The target was a STAS domain-containing protein from Sphingomonadales.

Target sequence: MADRLLVAPSTLTVRTVFTFANQILADIADSPSLELDLTECEELDLAALQVISAARSHAFDVGKTLTLSQPAQGALRSVLDRAGFTSDLSPADVDFWFHGEYPQ

Starting binder: MSEEEEIEFILEGNKEFIKYFKKNYPDNPLAKSAIKEAKEIVIKRYKKQVKLAGYDKSSEKYKGRKALLAMAKEIEEELQ

The two are predicted to dock like this:
Amino acid sequence: MADRLLVAPSTLTVRTVFTFANQILADIADSPSLELDLTECEELDLAALQVISAARSHAFDVGKTLTLSQPAQGALRSVLDRAGFTSDLSPADVDFWFHGEYPQ
Amino acid sequence: MSEEEEIEFILEGNKEFIKYFKKNYPDNPLAKSAIKEAKEIVIKRYKKQVKLAGYDKSSEKYKGRKALLAMAKEIEEELQ
């Protein structure tokens, strides 16, 4: 279980994602591990994916763990596919976004 | 949704994201990292699509891809 849980709002778009990004930064700074719960997020755009991806890289750079509460599905899966995140998945990417199982 | 619409979604979304975050949060370390990754994803994704599309200049898809090529080139130049 992660030491900190952050629940995303129902909408993560370019206008709203910066508040979420700042929350991620603060939680990563304060905790050895952070879990992002996107299950209530019904609307995501490319900005949300870019912020989450950057957060993943940032956590790695500072020696901390960032995870998703559930494998990507619904709106998150749909945007990941459209944005090309799923076209060249490494094993580590499959672990992060899909908890090890990318549905073909 | 058409292939051109998906490619446009990627390019326009990343362009708007980069412009918005550069303007509003230039010193935020997460924003800086996100901008760098966005530029790299656009360039990589775009180059792959151009390679897959081939060279059929007579197709309607070529006109749409030409516009997307121009957008990707702008973003590539901004990686400097």
């Amino acid at each position: 279980m992660a030491d900190r849980l952050l629940v995303a709002p129902s909408t993560l778009t370019v206008r709203t994602v910066f508040t979420f990004a700042n929350q991620i930064l603060a939680d990563i700074a304060d905790s050895p591990s952070l879990e992002l719960d996107l299950t209530e997020c019904e609307e995501l755009d490319l900005a949300a994916l870019q912020v989450i991806s950057a957060a993943r890289s940032h956590a790695f750079d500072v020696g901390k763990t960032l995870t998703l509460s559930q494998p990507a599905q619904g709106a998150l899966r749909s945007v990941l596919d459209r944005a090309g995140f799923t076209s060249d998945l490494s094993p580590a990417d499959v672990d992060f976004w899909f908890h090890g199982e990318y549905p073909q | 949704m058409s292939e051109e619409e998906e490619i446009e979604f990627i390019l326009e979304g990343n362009k708007e994201f980069i412009k918005y975050f550069k303007k509003n949060y230039p010193d935020n370390p997460l924003a800086k990292s996100a901008i760098k990754e966005a530029k790299e994803i656009v360039i990589k994704r775009y180059k792959k699509q151009v390679k897959l599309a081939g060279y059929d200049k007579s197709s309607e898809k070529y006109k749409g891809r030409k516009a997307l090529l121009a957008m990707a080139k702008e973003i590539e130049e901004e990686l400097q």

All structures and changes in binding described here were predicted by computation, not measured.

## Trial 1: F9→S

The edit F9→S was predicted to diminish binding. In the binder's first helix, F9 had rested against target L46, V79, R82 and A83. The variant could not be placed reliably, but a small, polar serine probably covered this largely nonpolar patch poorly. The starting design remained the current lead.

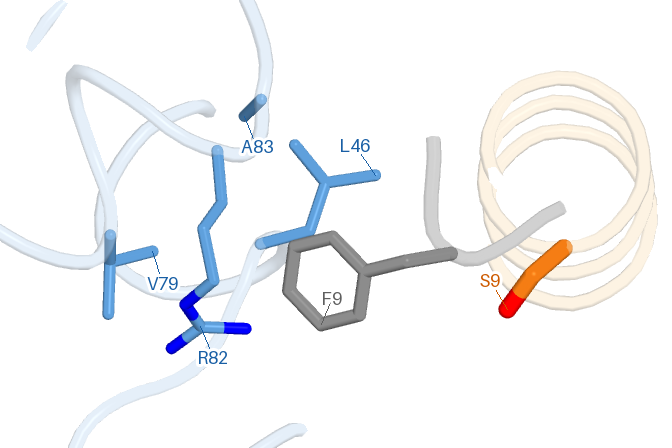
F9→S beside target L46, V79, R82 and A83, with the old side chain gray, the new one orange and target residues blue. In every panel, a dashed line is a polar contact in that particular model; some don't hold up in repeat predictions, and the text doesn't count them.

## Trial 2: G13→L and S33→G

Together, G13→L and S33→G diminished predicted binding and were dropped. Binder G13, in the first helix, had only grazed target L46, as S33 in the second helix had grazed target A54. No dependable complex emerged. Leucine may have crowded the interface, or the flexible glycine may have loosened its helix.

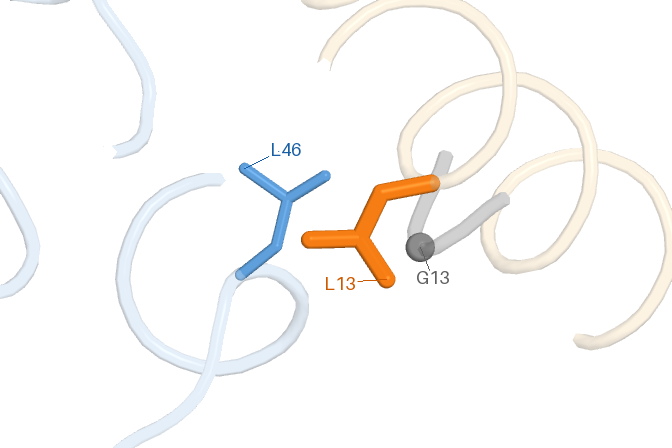
G13→L beside target L46.

## Trial 3: G13→L and S33→N

Pairing G13→L with S33→N was also predicted to diminish binding, so the current lead stood. The binder's placement was again uncertain. The shared leucine suggested limited room near target L46, although both trials also removed the binder's serine.

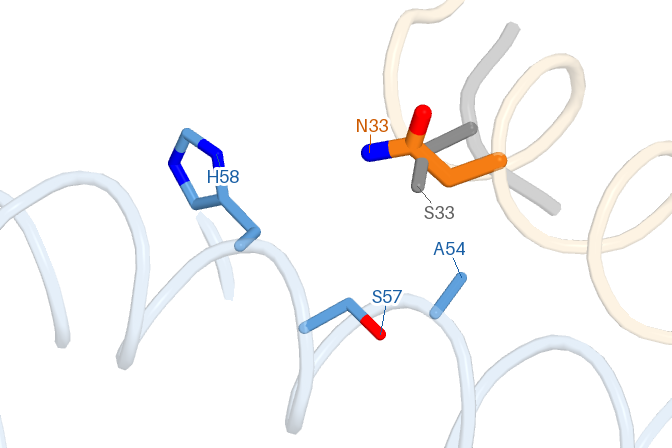
S33→N near target A54, S57 and H58.

## Trial 4: F17→L and F21→M

The first-helix edits F17→L and F21→M left predicted binding about the same and were not adopted. Binder L17 preserved the contacts with target A47 and Q50, while M21 kept target F18 but gave up V17 and V51. Other nonpolar side chains could apparently stand in for these rings.

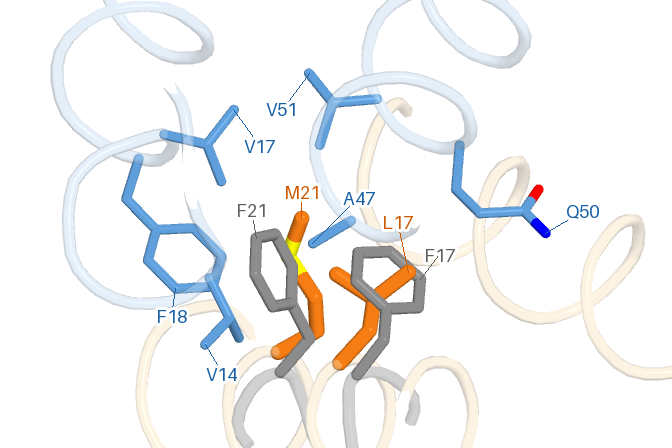
F17→L and F21→M among target V14, V17, F18, A47, Q50 and V51.

## Trial 5: N24→W and R45→A

N24→W with R45→A was predicted to boost binding, and this variant became the current lead. Binder position 24, in the first helix, had no consistent target contact before or after. In the second helix, R45 had brushed target G84 and S87, whereas alanine made no lasting contact.

Elsewhere, binder E6 gained contact with target A83, binder L30 with target H58, and binder A34 with target V51. The benefit may therefore have been indirect, and neither edit could be credited alone.

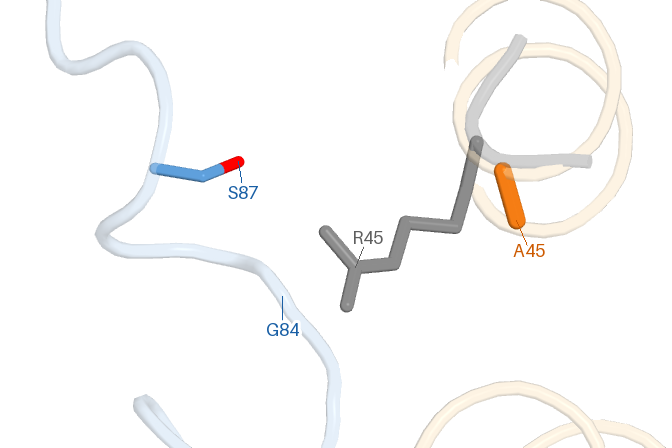
R45→A near target G84 and S87.

## Trial 6: F9→A and L30→K

F9→A and L30→K sharply diminished predicted binding and were discarded. In the binder's second helix, L30 had nestled among target A21, I24, L25, A54, A55 and H58. No reliable arrangement was found. Burying lysine's charge there would plausibly be costly, and alanine would leave much of the target patch around V79 uncovered.

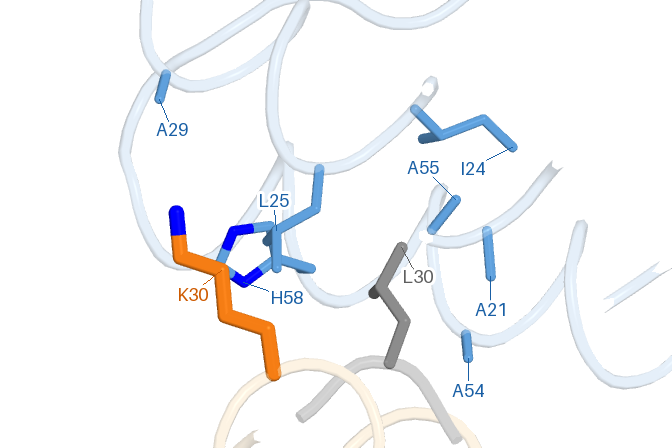
L30→K, laid onto the earlier design's pose, with target A21, I24, L25, A29, A54, A55 and H58.

## Trial 7: N14→A and E37→D

The combination of N14→A and E37→D was predicted to diminish binding greatly and was set aside. Binder N14, in the first helix, had hydrogen-bonded to target Q50. Binder E37, in the second, had touched target S53 and hydrogen-bonded to S57. The new geometry was unresolved, but alanine's side chain cannot form hydrogen bonds, and the shorter aspartate may not have reached its partner.

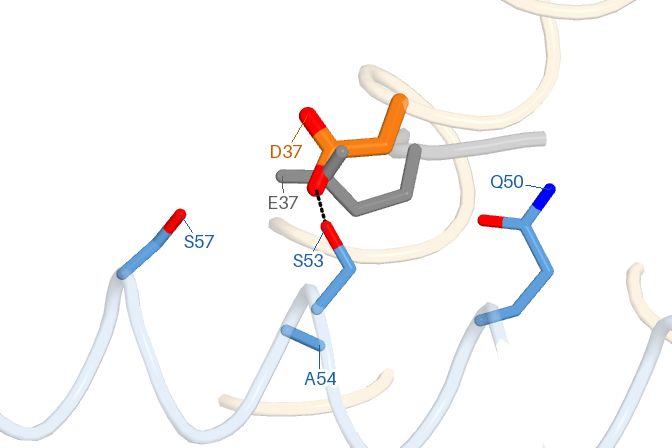
E37→D with target Q50, S53, A54 and S57.

## Trial 8: G13→A and A38→M

Predicted binding diminished steeply with G13→A and A38→M, and neither was kept. Binder G13 had lain near target L46, and second-helix A38 directly against target Q50. Both edits enlarged small residues, so crowding was a reasonable explanation, though there was no trustworthy structure to confirm it.

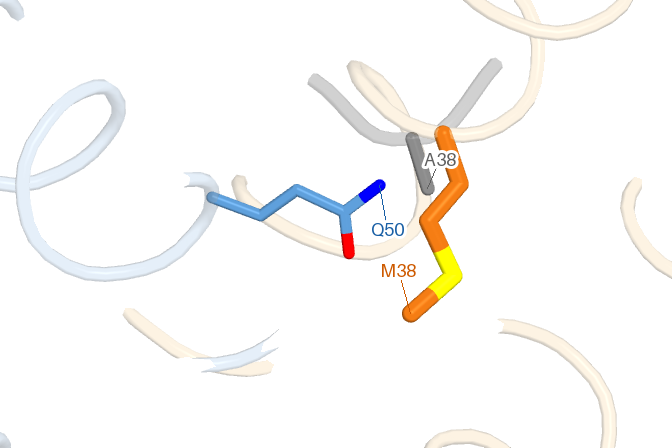
A38→M beside target Q50.

## Trial 9: F9→D and A34→T

F9→D with A34→T was predicted to diminish binding severely, leaving the current lead in place. In the binder's second helix, A34 had fitted against target Q50 and V51. The variant's contacts could not be established. Branched threonine may have fitted poorly, while aspartate put a charge where a ring had covered target L46 and V79.

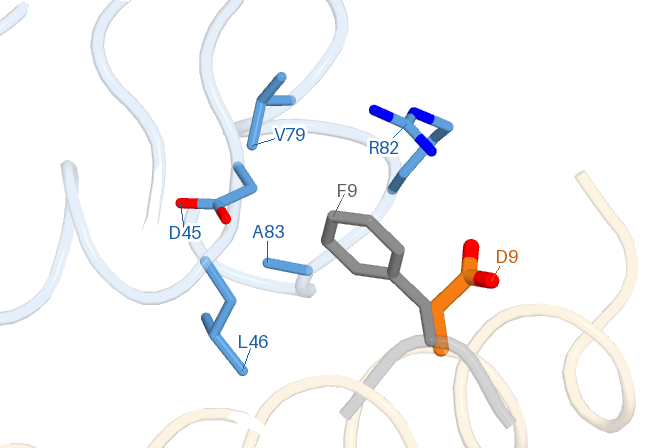
F9→D with target D45, L46, V79, R82 and A83.

## Trial 10: F9→D and E37→S

Combining F9→D with E37→S also greatly diminished predicted binding, and the pair was dropped. No clear binding mode appeared. Serine may have been too short to keep the hydrogen bond to target S57, but the recurring aspartate again suggested that charge was unwelcome at binder position 9.

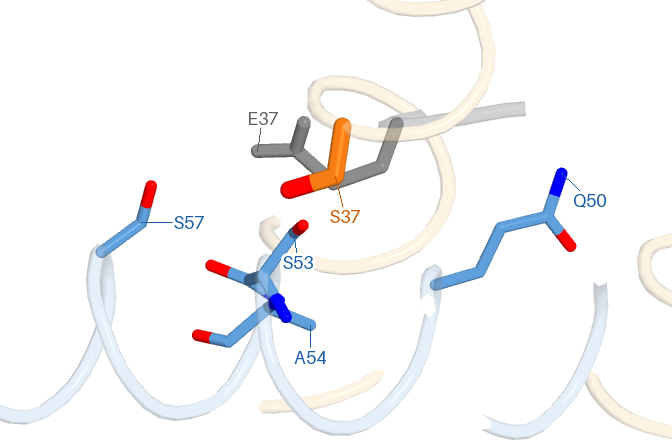
E37→S with target Q50, S53, A54 and S57.

## Trial 11: E16→S

On its own, E16→S was predicted to diminish binding sharply and was rejected. Binder E16, in the first helix, had only skimmed target V14, and the variant could not be positioned with confidence. The contacts did not explain so large an effect.

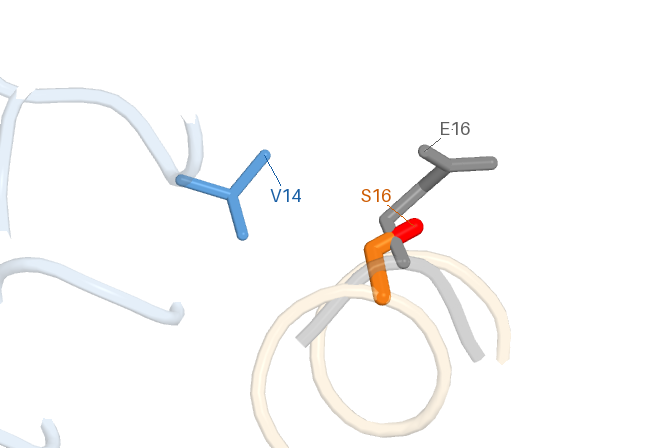
E16→S beside target V14.

## Trial 12: E37→I

The single edit E37→I was predicted to boost binding greatly and joined the current lead. Isoleucine gave up the hydrogen bond to target S57, kept contact with S53 and added Q50 and A54, while binder F17 lost its contact with target Q50. A branched hydrocarbon probably covered this stretch of target helix better, without the cost of stripping water from a charged group.

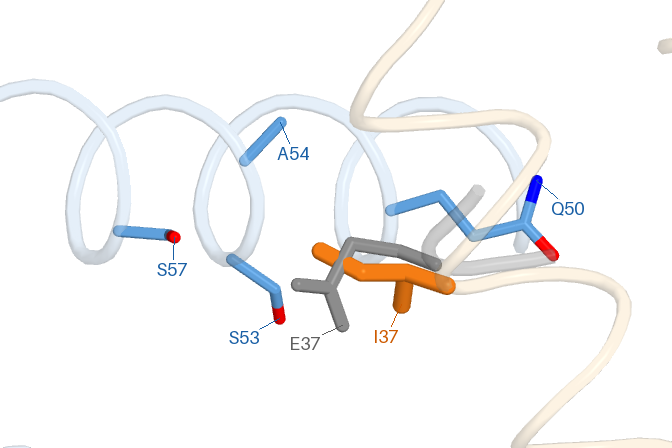
E37→I with target Q50, S53, A54 and S57.

## Trial 13: I10→W and L30→V

I10→W and L30→V strongly diminished predicted binding and were not retained. Binder I10, in the first helix, had leaned on target A83. With the complex uncertain, either edit could have been responsible: tryptophan may have been too bulky, or valine too short to fill the target pocket around L25 and A55.

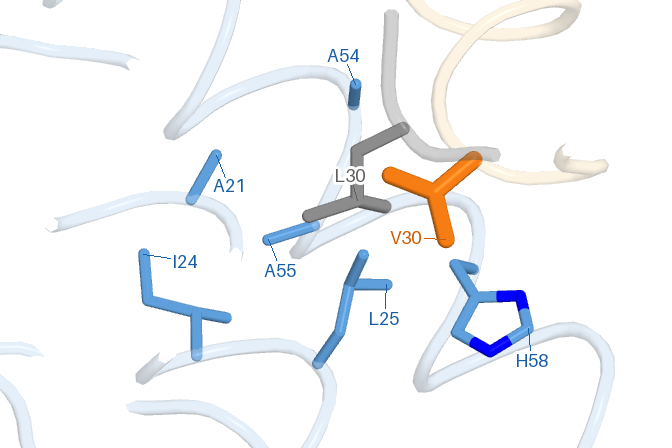
L30→V among target A21, I24, L25, A54, A55 and H58.

## Trial 14: M1→S and I37→N

M1→S with I37→N was predicted to diminish binding, so the current lead held. At the binder's N terminus, serine lost methionine's contact with target R82. Binder N37 still touched target S53 but no longer Q50 or A54, and binder A34 and I41 lost target V51 and Q50, respectively. This fitted a nonpolar preference at position 37, although M1→S may have contributed.

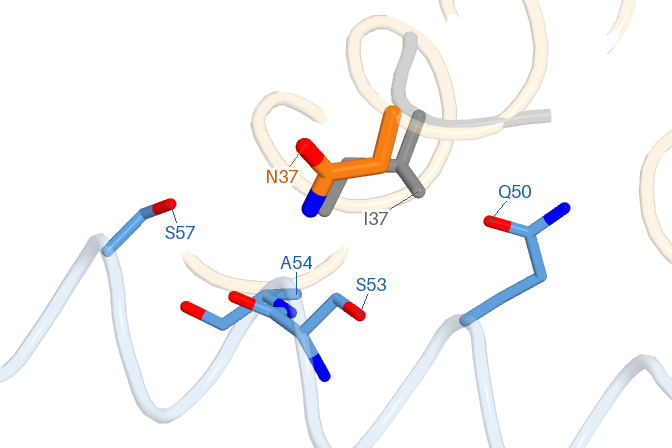
I37→N with target Q50, S53, A54 and S57.

## Trial 15: L30→W

L30→W alone greatly diminished predicted binding and was discarded. Tryptophan kept most of leucine's partners but lost target A54. Binder S33 also lost target A54, and binder A34 lost target Q50 and V51, although binder F17 and F21 gained contacts. The large ring probably propped the neighbouring helical turn away from the target.

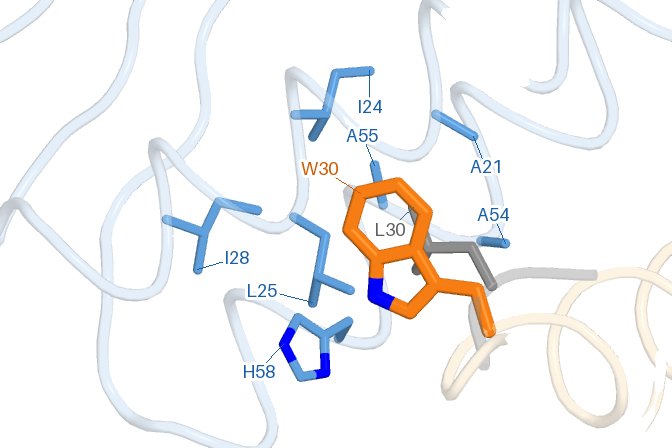
L30→W among target A21, I24, L25, I28, A54, A55 and H58.

## Trial 16: F9→I and L30→I

Predicted binding was essentially unchanged by F9→I and L30→I, which were not carried forward. Binder I30 kept all of leucine's partners, while I9 retained target R82 and A83 but lost L46 and V79. Binder I10 also lost target A83. A new salt bridge from binder E5 to target R82, and contact between binder E6 and target G84, may have compensated. Both edited sites seemed to tolerate a medium-sized nonpolar residue.

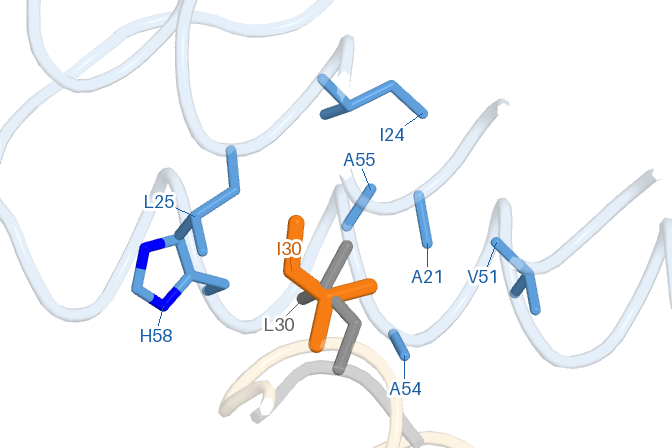
L30→I among target A21, I24, L25, V51, A54, A55 and H58.

## Trial 17: E6→K and N28→Q

Together, E6→K and N28→Q were predicted to boost binding, and both entered the current lead. In the binder's first helix, K6 traded contact with target A83 for a glancing approach to D81 and R82. In the binder's loop, Q28 kept asparagine's contact with target F18 and its hydrogen bond to N22.

Binder A31 now met target F18, and binder K44 hydrogen-bonded to target S87, while binder L30 and A34 lost target A21 and Q50, respectively. The longer amide or the reversed charge may have let the binder settle differently, but their effects were not separated.

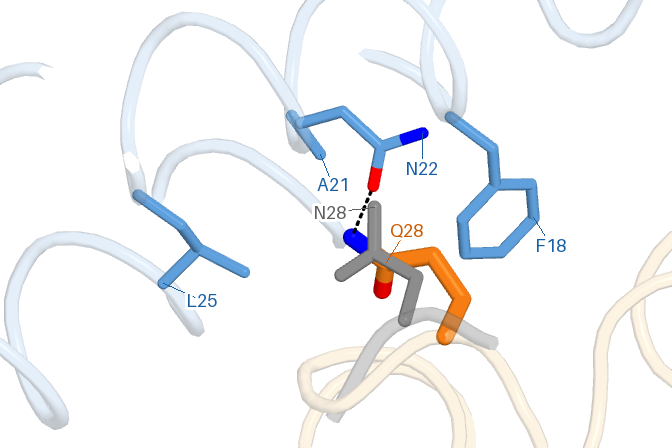
N28→Q with target F18, A21, N22 and L25.

## Trial 18: Q28→N and I41→F

Q28→N with I41→F was predicted to diminish binding sharply, and neither was kept. Binder N28 held the hydrogen bond to target N22 but lost F18. In the second helix, F41 kept target F85 but lost Q50. Binder I37 also lost target Q50, and binder K44 lost its hydrogen bond to the backbone of target G84. Despite gains elsewhere, the rigid ring may have displaced this part of the helix, though the loop edit could share responsibility.

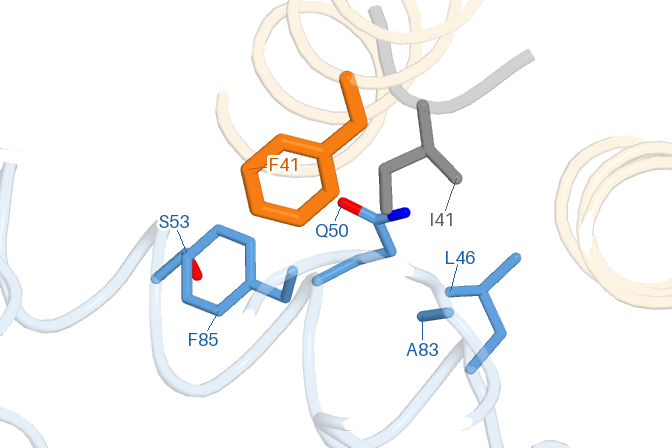
I41→F with target L46, Q50, S53, A83 and F85.

## Trial 19: Y20→L and Q28→Y

Predicted binding diminished with Y20→L and Q28→Y, so the current lead stood. In the binder's first helix, L20 kept target V14 but lost R15. Binder Y28 still touched target F18 but made no hydrogen bond to N22, and binder W24 lost the contact with target F18 that it had in the current lead. These losses probably outweighed binder A34 regaining target Q50.

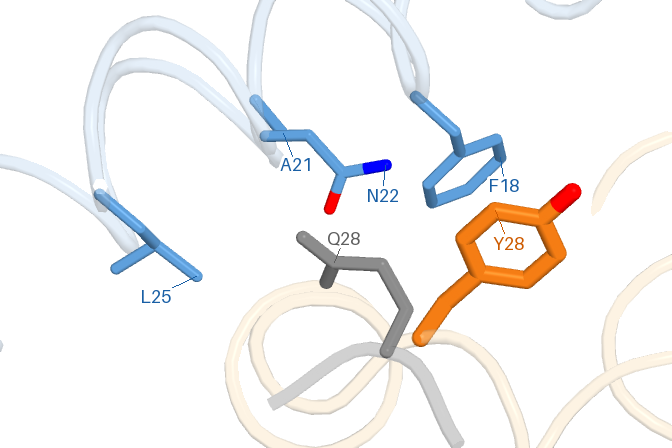
Q28→Y with target F18, A21, N22 and L25.

## What this target wants from a binder

The best design came from trial 17 and carried E6→K, N24→W, N28→Q, E37→I and R45→A. Together these edits were predicted to boost binding greatly over the start, with a confidently modelled interface.

Final binder: MSEEEKIEFILEGNKEFIKYFKKWYPDQPLAKSAIKIAKEIVIKAYKKQVKLAGYDKSSEKYKGRKALLAMAKEIEEELQ

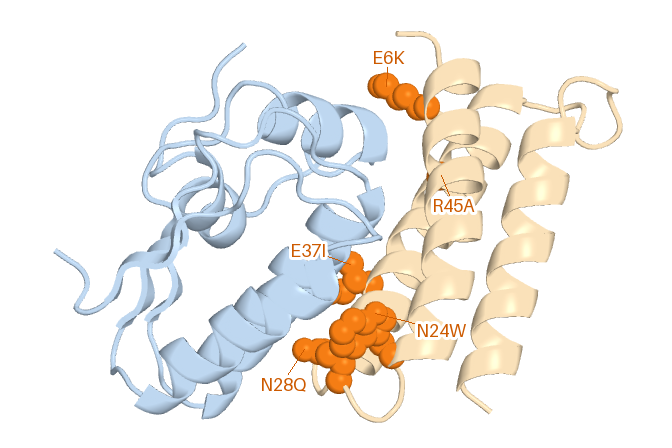
The final complex, with the target pale blue, the binder pale orange and side chains that differ from the start as orange spheres.

The predictions favored nonpolar side chains of suitable size at binder positions 9, 30 and 37. The clearest evidence was for isoleucine at 37, against target Q50, S53 and A54. Position 30 suited leucine or isoleucine in the target pocket around L25, A55 and H58, where tryptophan appeared too large. Position 9 suited phenylalanine against target L46, V79 and R82, with isoleucine tolerated in a paired edit. Binder positions 17 and 21 accepted leucine and methionine in place of rings.

Around this core, the favored design used amides for hydrogen bonds, from binder N14 to target Q50 and from binder Q28 to target N22. Its aromatic Y20 covered target V14 and R15, and its W24 met target F18. Binder K44 hydrogen-bonded to target G84 and S87 and formed a salt bridge with D88, though it was never edited.

The predictions argued against serine at binder position 16, for unclear reasons, and against small or charged residues at 9. More tentatively, since these edits came in pairs, they disfavored lysine or valine at 30, short polar residues at 37, and added bulk at 10, 13, 34, 38 and 41.